Designing a minibinder against a Bacteroidota acyltransferase

The target is an acyltransferase from Bacteroidota, or possibly one domain of it: MLNKILILAFKSIRELKYHIWPPITTLFTKILLKLNGAKFSSVHSSGIPVIHISRNGVFEAGKNFVLGNSRDSYVSGLQGKCKIEVRNGAVLRIGNSVGLTLTTIICHEQITIEDNVNIGVGVHVFDTDFHSLNHEFRRDSKLDRENKKTKPILIKNDVFIGAHSIILKGVTIGENSVIGAGSVVTKSIPANVIAAGNPCRVIRELI

The starting minibinder: SSDDELLKLFSEFFPEAAAAVLKIKAESDDDDDSDEGNEKIEEIFEKNVLGSPKFAEFLALVRALN

In silico complex, binder last:
């Protein structure tokens, strides 16, 4: 009798957590976004992401913005959180029906993600080199930061980015294209293709 | 909007938690890439909000907004 009661209590607690925790973490994520000055139409978050929007940074998201983080991302089995960083003067715009799972976005200039974009687990999107390519500037943290290169990224409608891919500065990914898992995208990808590899290259056209 | 009302209600129920989060964000600079600030924010949510005796009342009022 006691073991049966404990099992029923455990299963009841698990069902409450499964149905209650994502609404709570969504609530906290909304508060966190608002405190960071972000604008969004609607968001759902499983877990709480890492969000850093500088004073003059702009982050906007449309409808059905979905975030998956490891604390509540049992399906992935991976550890980590989404991370969204928007530097002072930078602009991150996310369209409608975009899902991020353990995705890192570092925006030092401009990143635009259009509608219905699917981003696989552990993808990184960086519009910055982070450091100057000049070794003399790298010796001084201020000169290094001031002389790093950035270039806008555009991920167009209906793009699918495979897990663990890296999207580098200045890349445009054309609509409907699929980026294979584990790719390093250093150059723009045309619309309606499958591309993969490091460096990422077009494999074939989609219909 | 209901999300602006949410922030207002949160700040009324948990003023110290809201102030602590805002302080962490105000003290960050552009070249700080540490996750330390966000770990502190999660701690604030877990200890000062979820652990508060007012949390159930807060949730009830949040549901009334929807």
């Amino acid at each position: 009798m006691l073991n049966k009661i404990l099992i029923l209590a455990f299963k009841s607690i698990r069902e409450l957590k499964y149905h209650i925790w994502p609404p709570i973490t969504t609530l906290f994520t909304k508060i966190l976004l608002k405190l960071n000055g972000a604008k969004f139409s609607s968001v759902h978050s499983s877990g709480i992401p890492v969000i850093h929007i500088s004073r003059n940074g702009v982050f906007e998201a449309g409808k059905n913005f979905v975030l998956g983080n490891s604390r509540d991302s049992y399906v992935s089995g991976l550890q980590g959180k989404c991370k969204i960083e928007v530097r002072n003067g930078a602009v991150l715009r996310i369209g409608n029906s975009v899902g991020l799972t353990l995705t890192t976005i570092i925006c030092h200039e401009q990143i635009t993600i259009e509608d219905n974009v699917n981003i696989g687990v552990g993808v990184h999107v960086f519009d910055t080199d982070f450091h100057s390519l000049n070794h003399e500037f790298r010796r001084d943290s201020k000169l290094d930061r001031e002389n790093k290169k950035t270039k806008p990224i555009l991920i167009k409608n209906d793009v699918f980015i495979g897990a663990h891919s890296i999207i580098l500065k200045g890349v445009t990914i054309g609509e409907n294209s699929v980026i294979g898992a584990g790719s390093v995208v250093t150059k723009s990808i045309p619309a309606n293709v499958i591309a993969a590899g490091n460096p990422c290259r077009v494999i074939r056209e989609l219909i | 909007s209901s999300d602006d009302e949410l922030l207002k209600l949160f700040s009324e129920f948990f003023p110290e938690a809201a102030a602590a989060v805002l302080k962490i964000k105000a003290e960050s600079d552009d070249d700080d890439d540490s996750d330390e600030g966000n770990e502190k924010i999660e701690e604030i949510f877990e200890k000062n909000v979820l652990g508060s005796p007012k949390f159930a009342e807060f949730l009830a009022l949040v549901r009334a907004l929807n």

Every structure and binding outcome here comes from prediction, and nothing has been measured.

Step 1. What happens when the binder takes K25H in helix 2 and E46M in helix 3?

Result: Predicted affinity rises, and this design becomes the reference, on which new mutations are made and judged. Binder K25 rests against target N36, whereas H25 hydrogen bonds to it and to the backbone of target I53, and also lies against target H52. Binder E46 has no steady partner, but the nonpolar M46 reaches target W21. A few contacts elsewhere drop away, and either mutation could account for the gain.

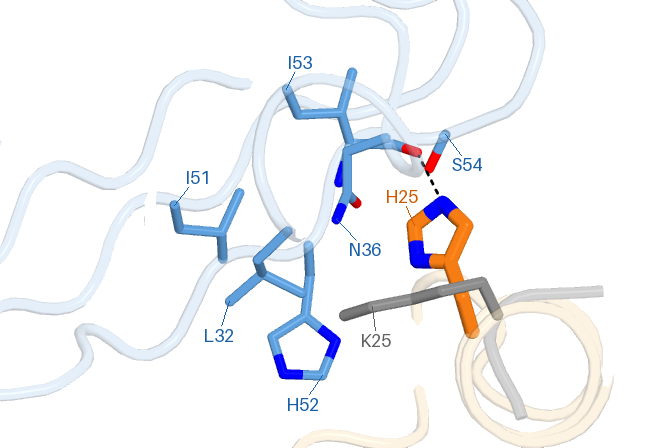
K25H near target N36, H52 and I53, with the old side chain gray, the new one orange and target residues blue. Here and below, any dashes link polar atoms that lie close in one sampled model; only those that persist from model to model count as bonds in the text.

Step 2. What does A56F do in binder helix 4?

Result: The design is predicted to bind more weakly, so the reference stays. Binder A56 has no steady target contact, and the mutant cannot be placed reliably on the target. The contacts do not explain the loss.

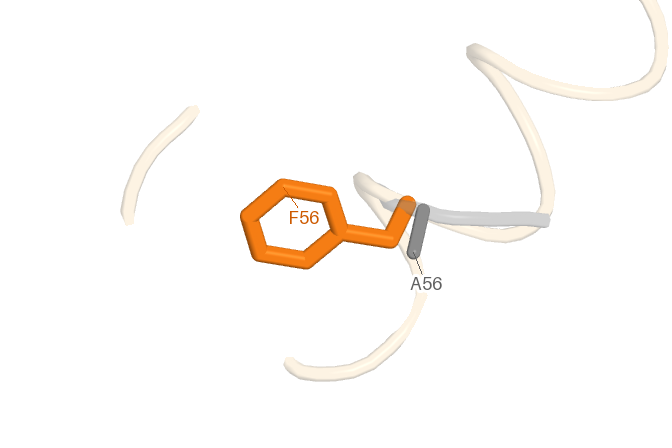
A56F, with no target residue close enough to draw.

Step 3. How does L59R, also in helix 4, fare?

Result: Predicted affinity rises, and R59 joins the reference. Binder L59 only grazes target L27, and the longer, charged arginine brushes target P23, I24 and L27. Elsewhere, binder D3 leaves target K30 and F40 for K34, and binder D4 loses its salt bridge to that lysine. These shifts offer no clear reason for the gain.

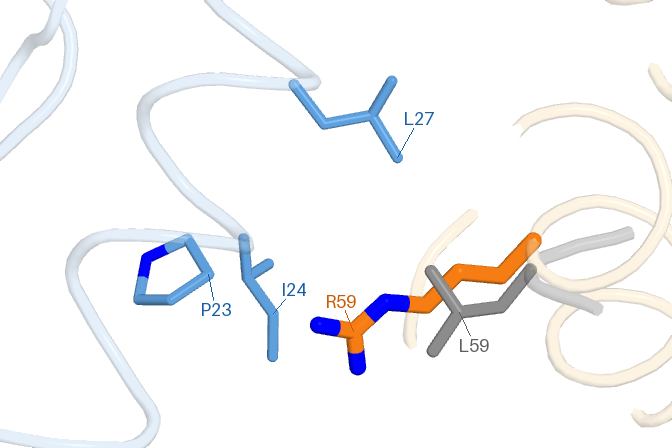
L59R beside target P23, I24 and L27.

Step 4. What follows from L7A in helix 1 together with L50T in helix 3?

Result: Predicted affinity falls sharply, and both mutations are dropped. In the reference, binder L7 lies against target K34 and L35, and binder L50 against target I24 and F28. The mutant has no dependable binding position. Both replacements remove nonpolar surface, a plausible cause, but their effects cannot be separated.

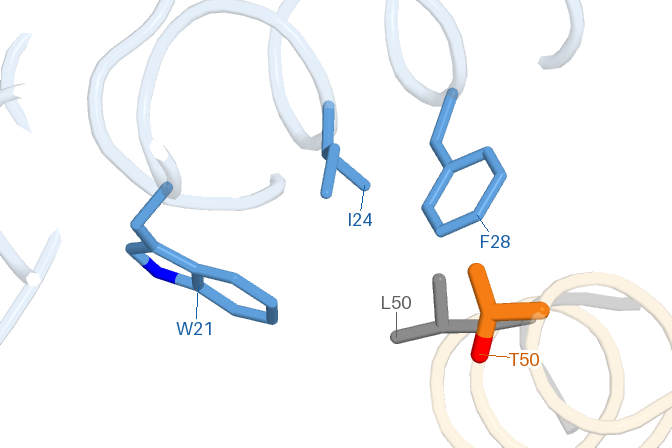
L50T laid onto the reference pose, near target W21, I24 and F28.

Step 5. What is the effect of L6Y in helix 1?

Result: The binder is predicted to bind much more weakly, so L6 stays. This leucine sits against target I31 and K34, and with tyrosine no trustworthy complex emerges. A broad ring with a polar tip may fit poorly there.

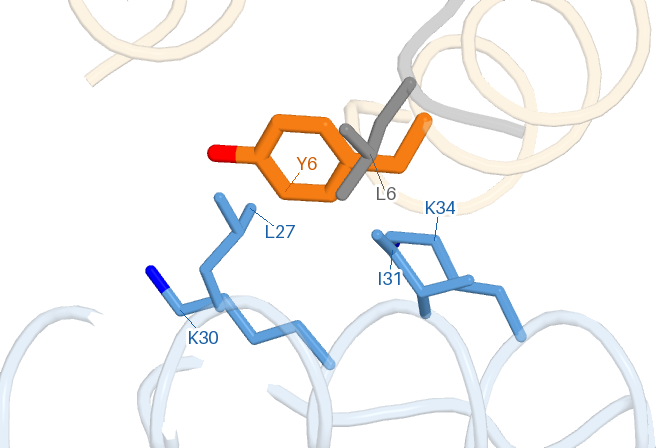
L6Y laid onto the reference pose, near target L27, K30, I31 and K34.

Step 6. What about V49I in helix 3?

Result: Predicted affinity falls steeply, and the reference keeps valine. Binder V49 meets the ring of target F28, while the mutant's placement is uncertain. Isoleucine adds just one carbon, which suggests that this spot has little spare room.

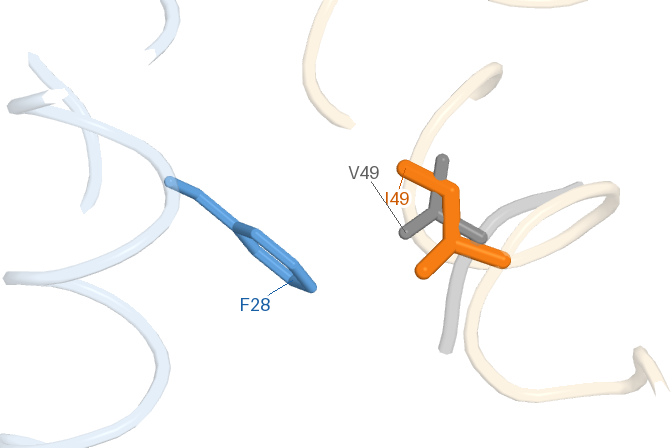
V49I laid onto the reference pose, beside target F28.

Step 7. How does the binder respond to F10L in helix 1?

Result: It is predicted to bind far more weakly, and the mutation is discarded. Binder F10 presses against target I31, but the leucine version finds no reliable position. Leucine is also hydrophobic, so the size or flat shape of the ring may be what matters.

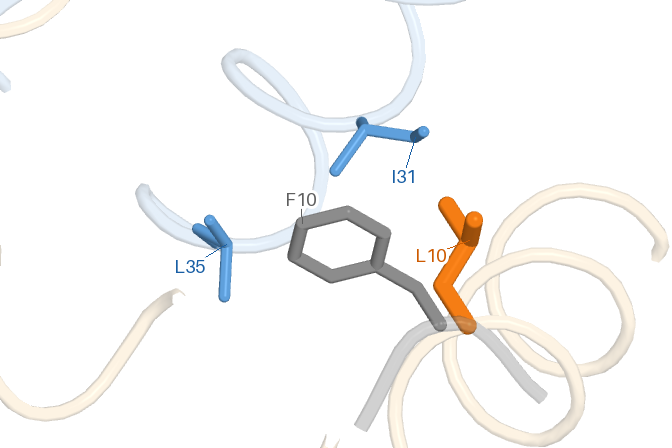
F10L laid onto the reference pose, near target I31 and L35.

Step 8. What do the neighboring mutations L6V and L7F do?

Result: Predicted affinity falls a long way, and neither is kept. The two binder leucines together cover target I31, K34 and L35, and the mutant's contacts are too uncertain to read. Position 6 may need leucine's shape, since designs with a larger and a smaller residue both lose, although L7F could be responsible here.

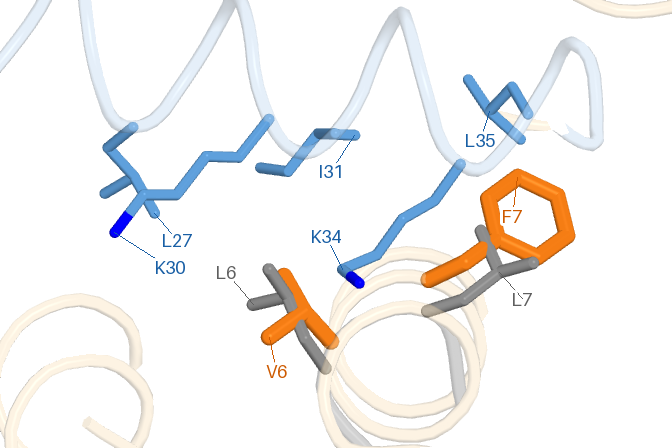
L6V and L7F laid onto the reference pose, near target I31, K34 and L35.

Step 9. What happens when V49I is paired with L50E?

Result: The pair is predicted to bind much more weakly, leaving the reference unchanged. Binder V49 and L50 both touch target F28, and no convincing complex forms without them. A charge beside that nonpolar ring is probably costly, but V49I alone already causes a large loss, so the share of L50E is unknown.

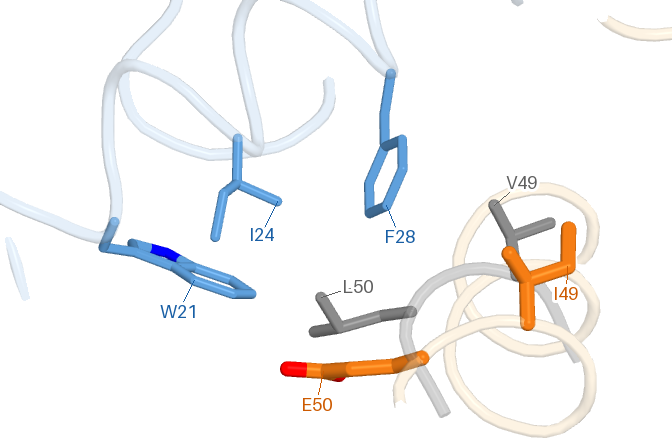
V49I and L50E laid onto the reference pose, near target W21, I24 and F28.

Step 10. What does F45Y do in helix 3?

Result: Predicted affinity falls sharply, so F45 remains. This binder ring nestles among target F28, I31, L32 and I48, all nonpolar. The mutant cannot be positioned with confidence, perhaps because its added hydroxyl would be buried without a hydrogen bond partner.

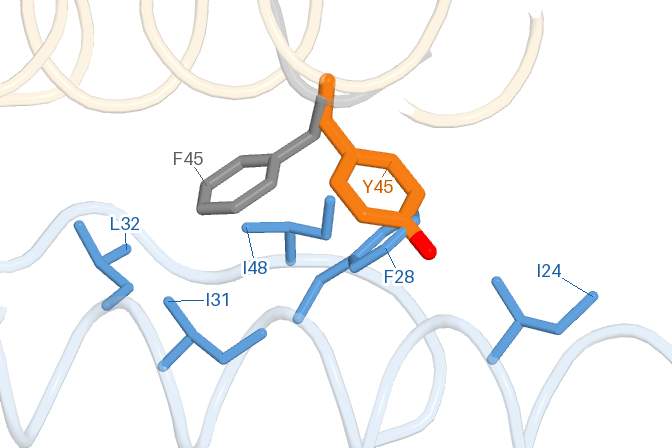
F45Y laid onto the reference pose, among target F28, I31, L32 and I48.

Step 11. How does F10I in helix 1 fare?

Result: The design is predicted to bind far more weakly, and F10 is retained. The contact with target I31 gives way to an unresolved binding position. Neither isoleucine nor leucine stands in for phenylalanine, which supports the inference that the ring is needed.

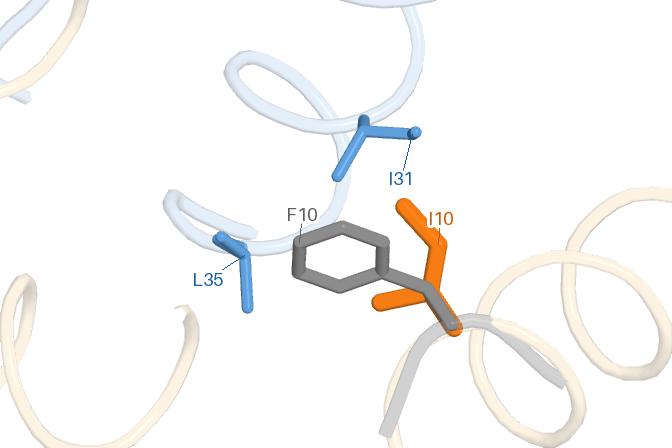
F10I laid onto the reference pose, near target I31 and L35.

Step 12. What comes of D29E in helix 2 with S34V in helix 3?

Result: Predicted affinity rises, and both enter the reference. Neither old residue contacts the target steadily, nor does E29 at this stage, but binder V34 settles against target H52 and E85. Binder L6 also gains target K30, and binder H25 shifts a hydrogen bond from the backbone of target I51 to that of I53. The valine's added packing is a plausible cause, though it is not tested alone.

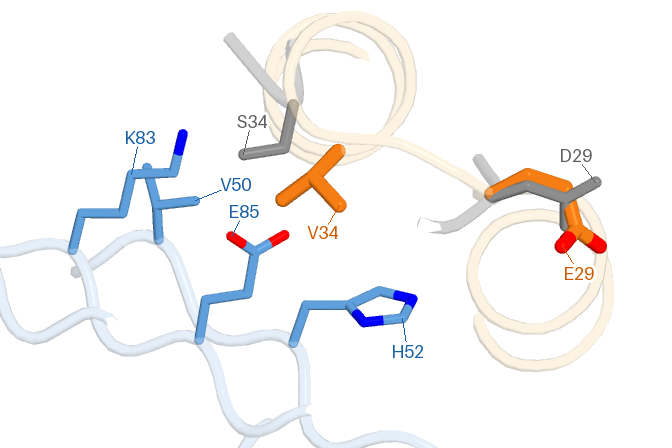
D29E and S34V, with target V50, H52, K83 and E85.

Step 13. What is the effect of E36K in helix 3?

Result: Predicted affinity falls steeply, and the reference keeps E36. This binder glutamate has no steady target partner, yet the mutant lacks a reliable placement, so direct contacts give no explanation. Reversing the charge might disturb the binder's own helix or repel the lysine-rich target.

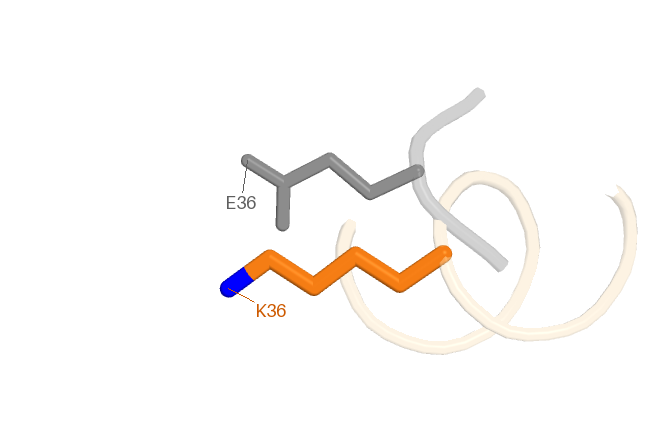
E36K, with no target residue near enough to show.

Step 14. What happens with L7Q in helix 1 and F58M in helix 4?

Result: The binder is predicted to bind much more weakly, and both are set aside. Binder L7 lies on target K34 and L35, and binder F58 on target I31, while the mutant complex is uncertain. Making one residue polar or removing the other's ring could each weaken this hydrophobic patch.

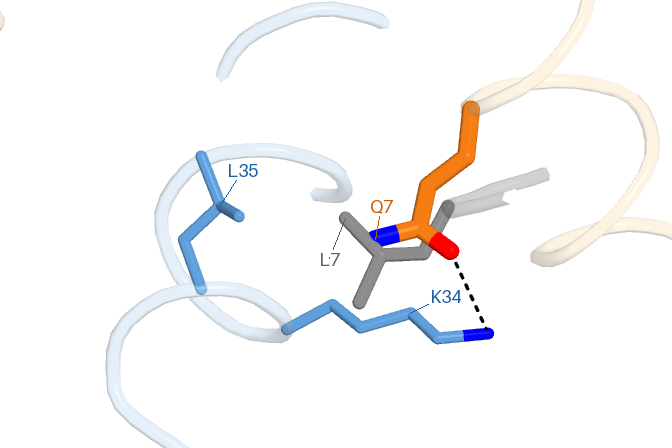
L7Q beside target K34 and L35.

Step 15. What does D3N do near the start of helix 1?

Result: The design is predicted to bind more tightly and becomes the reference. Binder D3 touches target K34. N3 keeps that contact, adds target F40 and hydrogen bonds to the backbone of target F40 and S41. An amide can donate hydrogen bonds as well as accept them, which likely explains its advantage over aspartate. Binder I41 also picks up target L32.

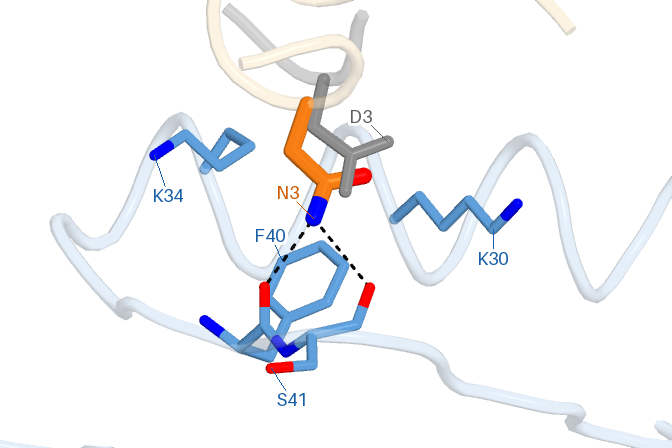
D3N near target K30, K34, F40 and S41.

Step 16. How does D30R in helix 2 fare?

Result: Predicted affinity rises, and R30 is carried forward. Neither the acidic nor the basic side chain holds a steady contact with the target, so the contacts leave this gain unexplained.

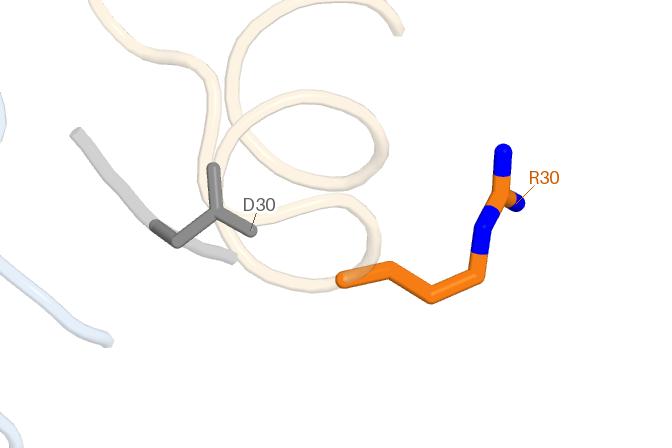
D30R, with the old binder laid onto the new pose and no target residue close enough to draw.

Step 17. What follows from S28T in helix 2 with I41L in helix 3?

Result: Predicted affinity falls sharply, and the reference stands. Binder T28 leans on target H52, which serine only skims, but binder L41 keeps just a trace of the contact I41 makes with target L32. Binder F45 loses target L32 too, and binder N3 loses its hydrogen bond to target S41. Looser packing around target L32 may be the cause, though neither mutation is isolated.

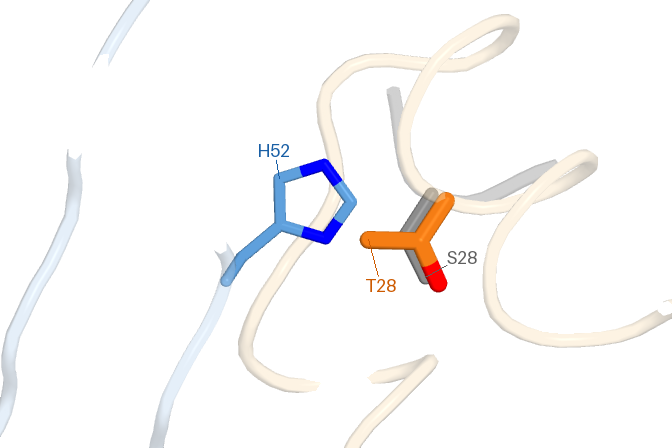
S28T beside target H52.

The best design is the reference from step 16. It carries D3N, K25H, D29E, D30R, S34V, E46M and L59R, and is predicted to bind far more tightly than the starting binder, with a confidently modelled interface.

Its sequence: SSNDELLKLFSEFFPEAAAAVLKIHAESERDDDVDEGNEKIEEIFMKNVLGSPKFAEFRALVRALN

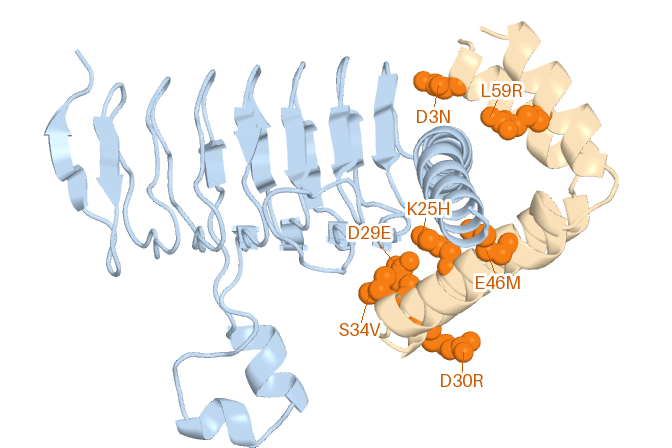
The final complex, with the target pale blue, the binder pale orange and side chains that differ from the start as orange spheres.

The predictions favor a closely fitted hydrophobic face over target L27, F28, I31, L32 and L35. Single mutations give the clearest support for binder leucine at 6, phenylalanine at 10 and 45, and valine at 49. Binder L7, I41, L50 and F58 also look worth keeping, though they change only in paired mutations.

Around that core, the predictions favor an amide at binder position 3, bonding to the backbone of target F40 and S41. On paired evidence, they also favor histidine at 25 for target N36 and I53, valine at 34 for target H52 and E85, and methionine at 46 for target W21. Arginines at binder 30 and 59 are preferred for unclear reasons. The predictions argue against A56F and E36K, and against resizing the core side chains or adding polarity to them, even by one atom.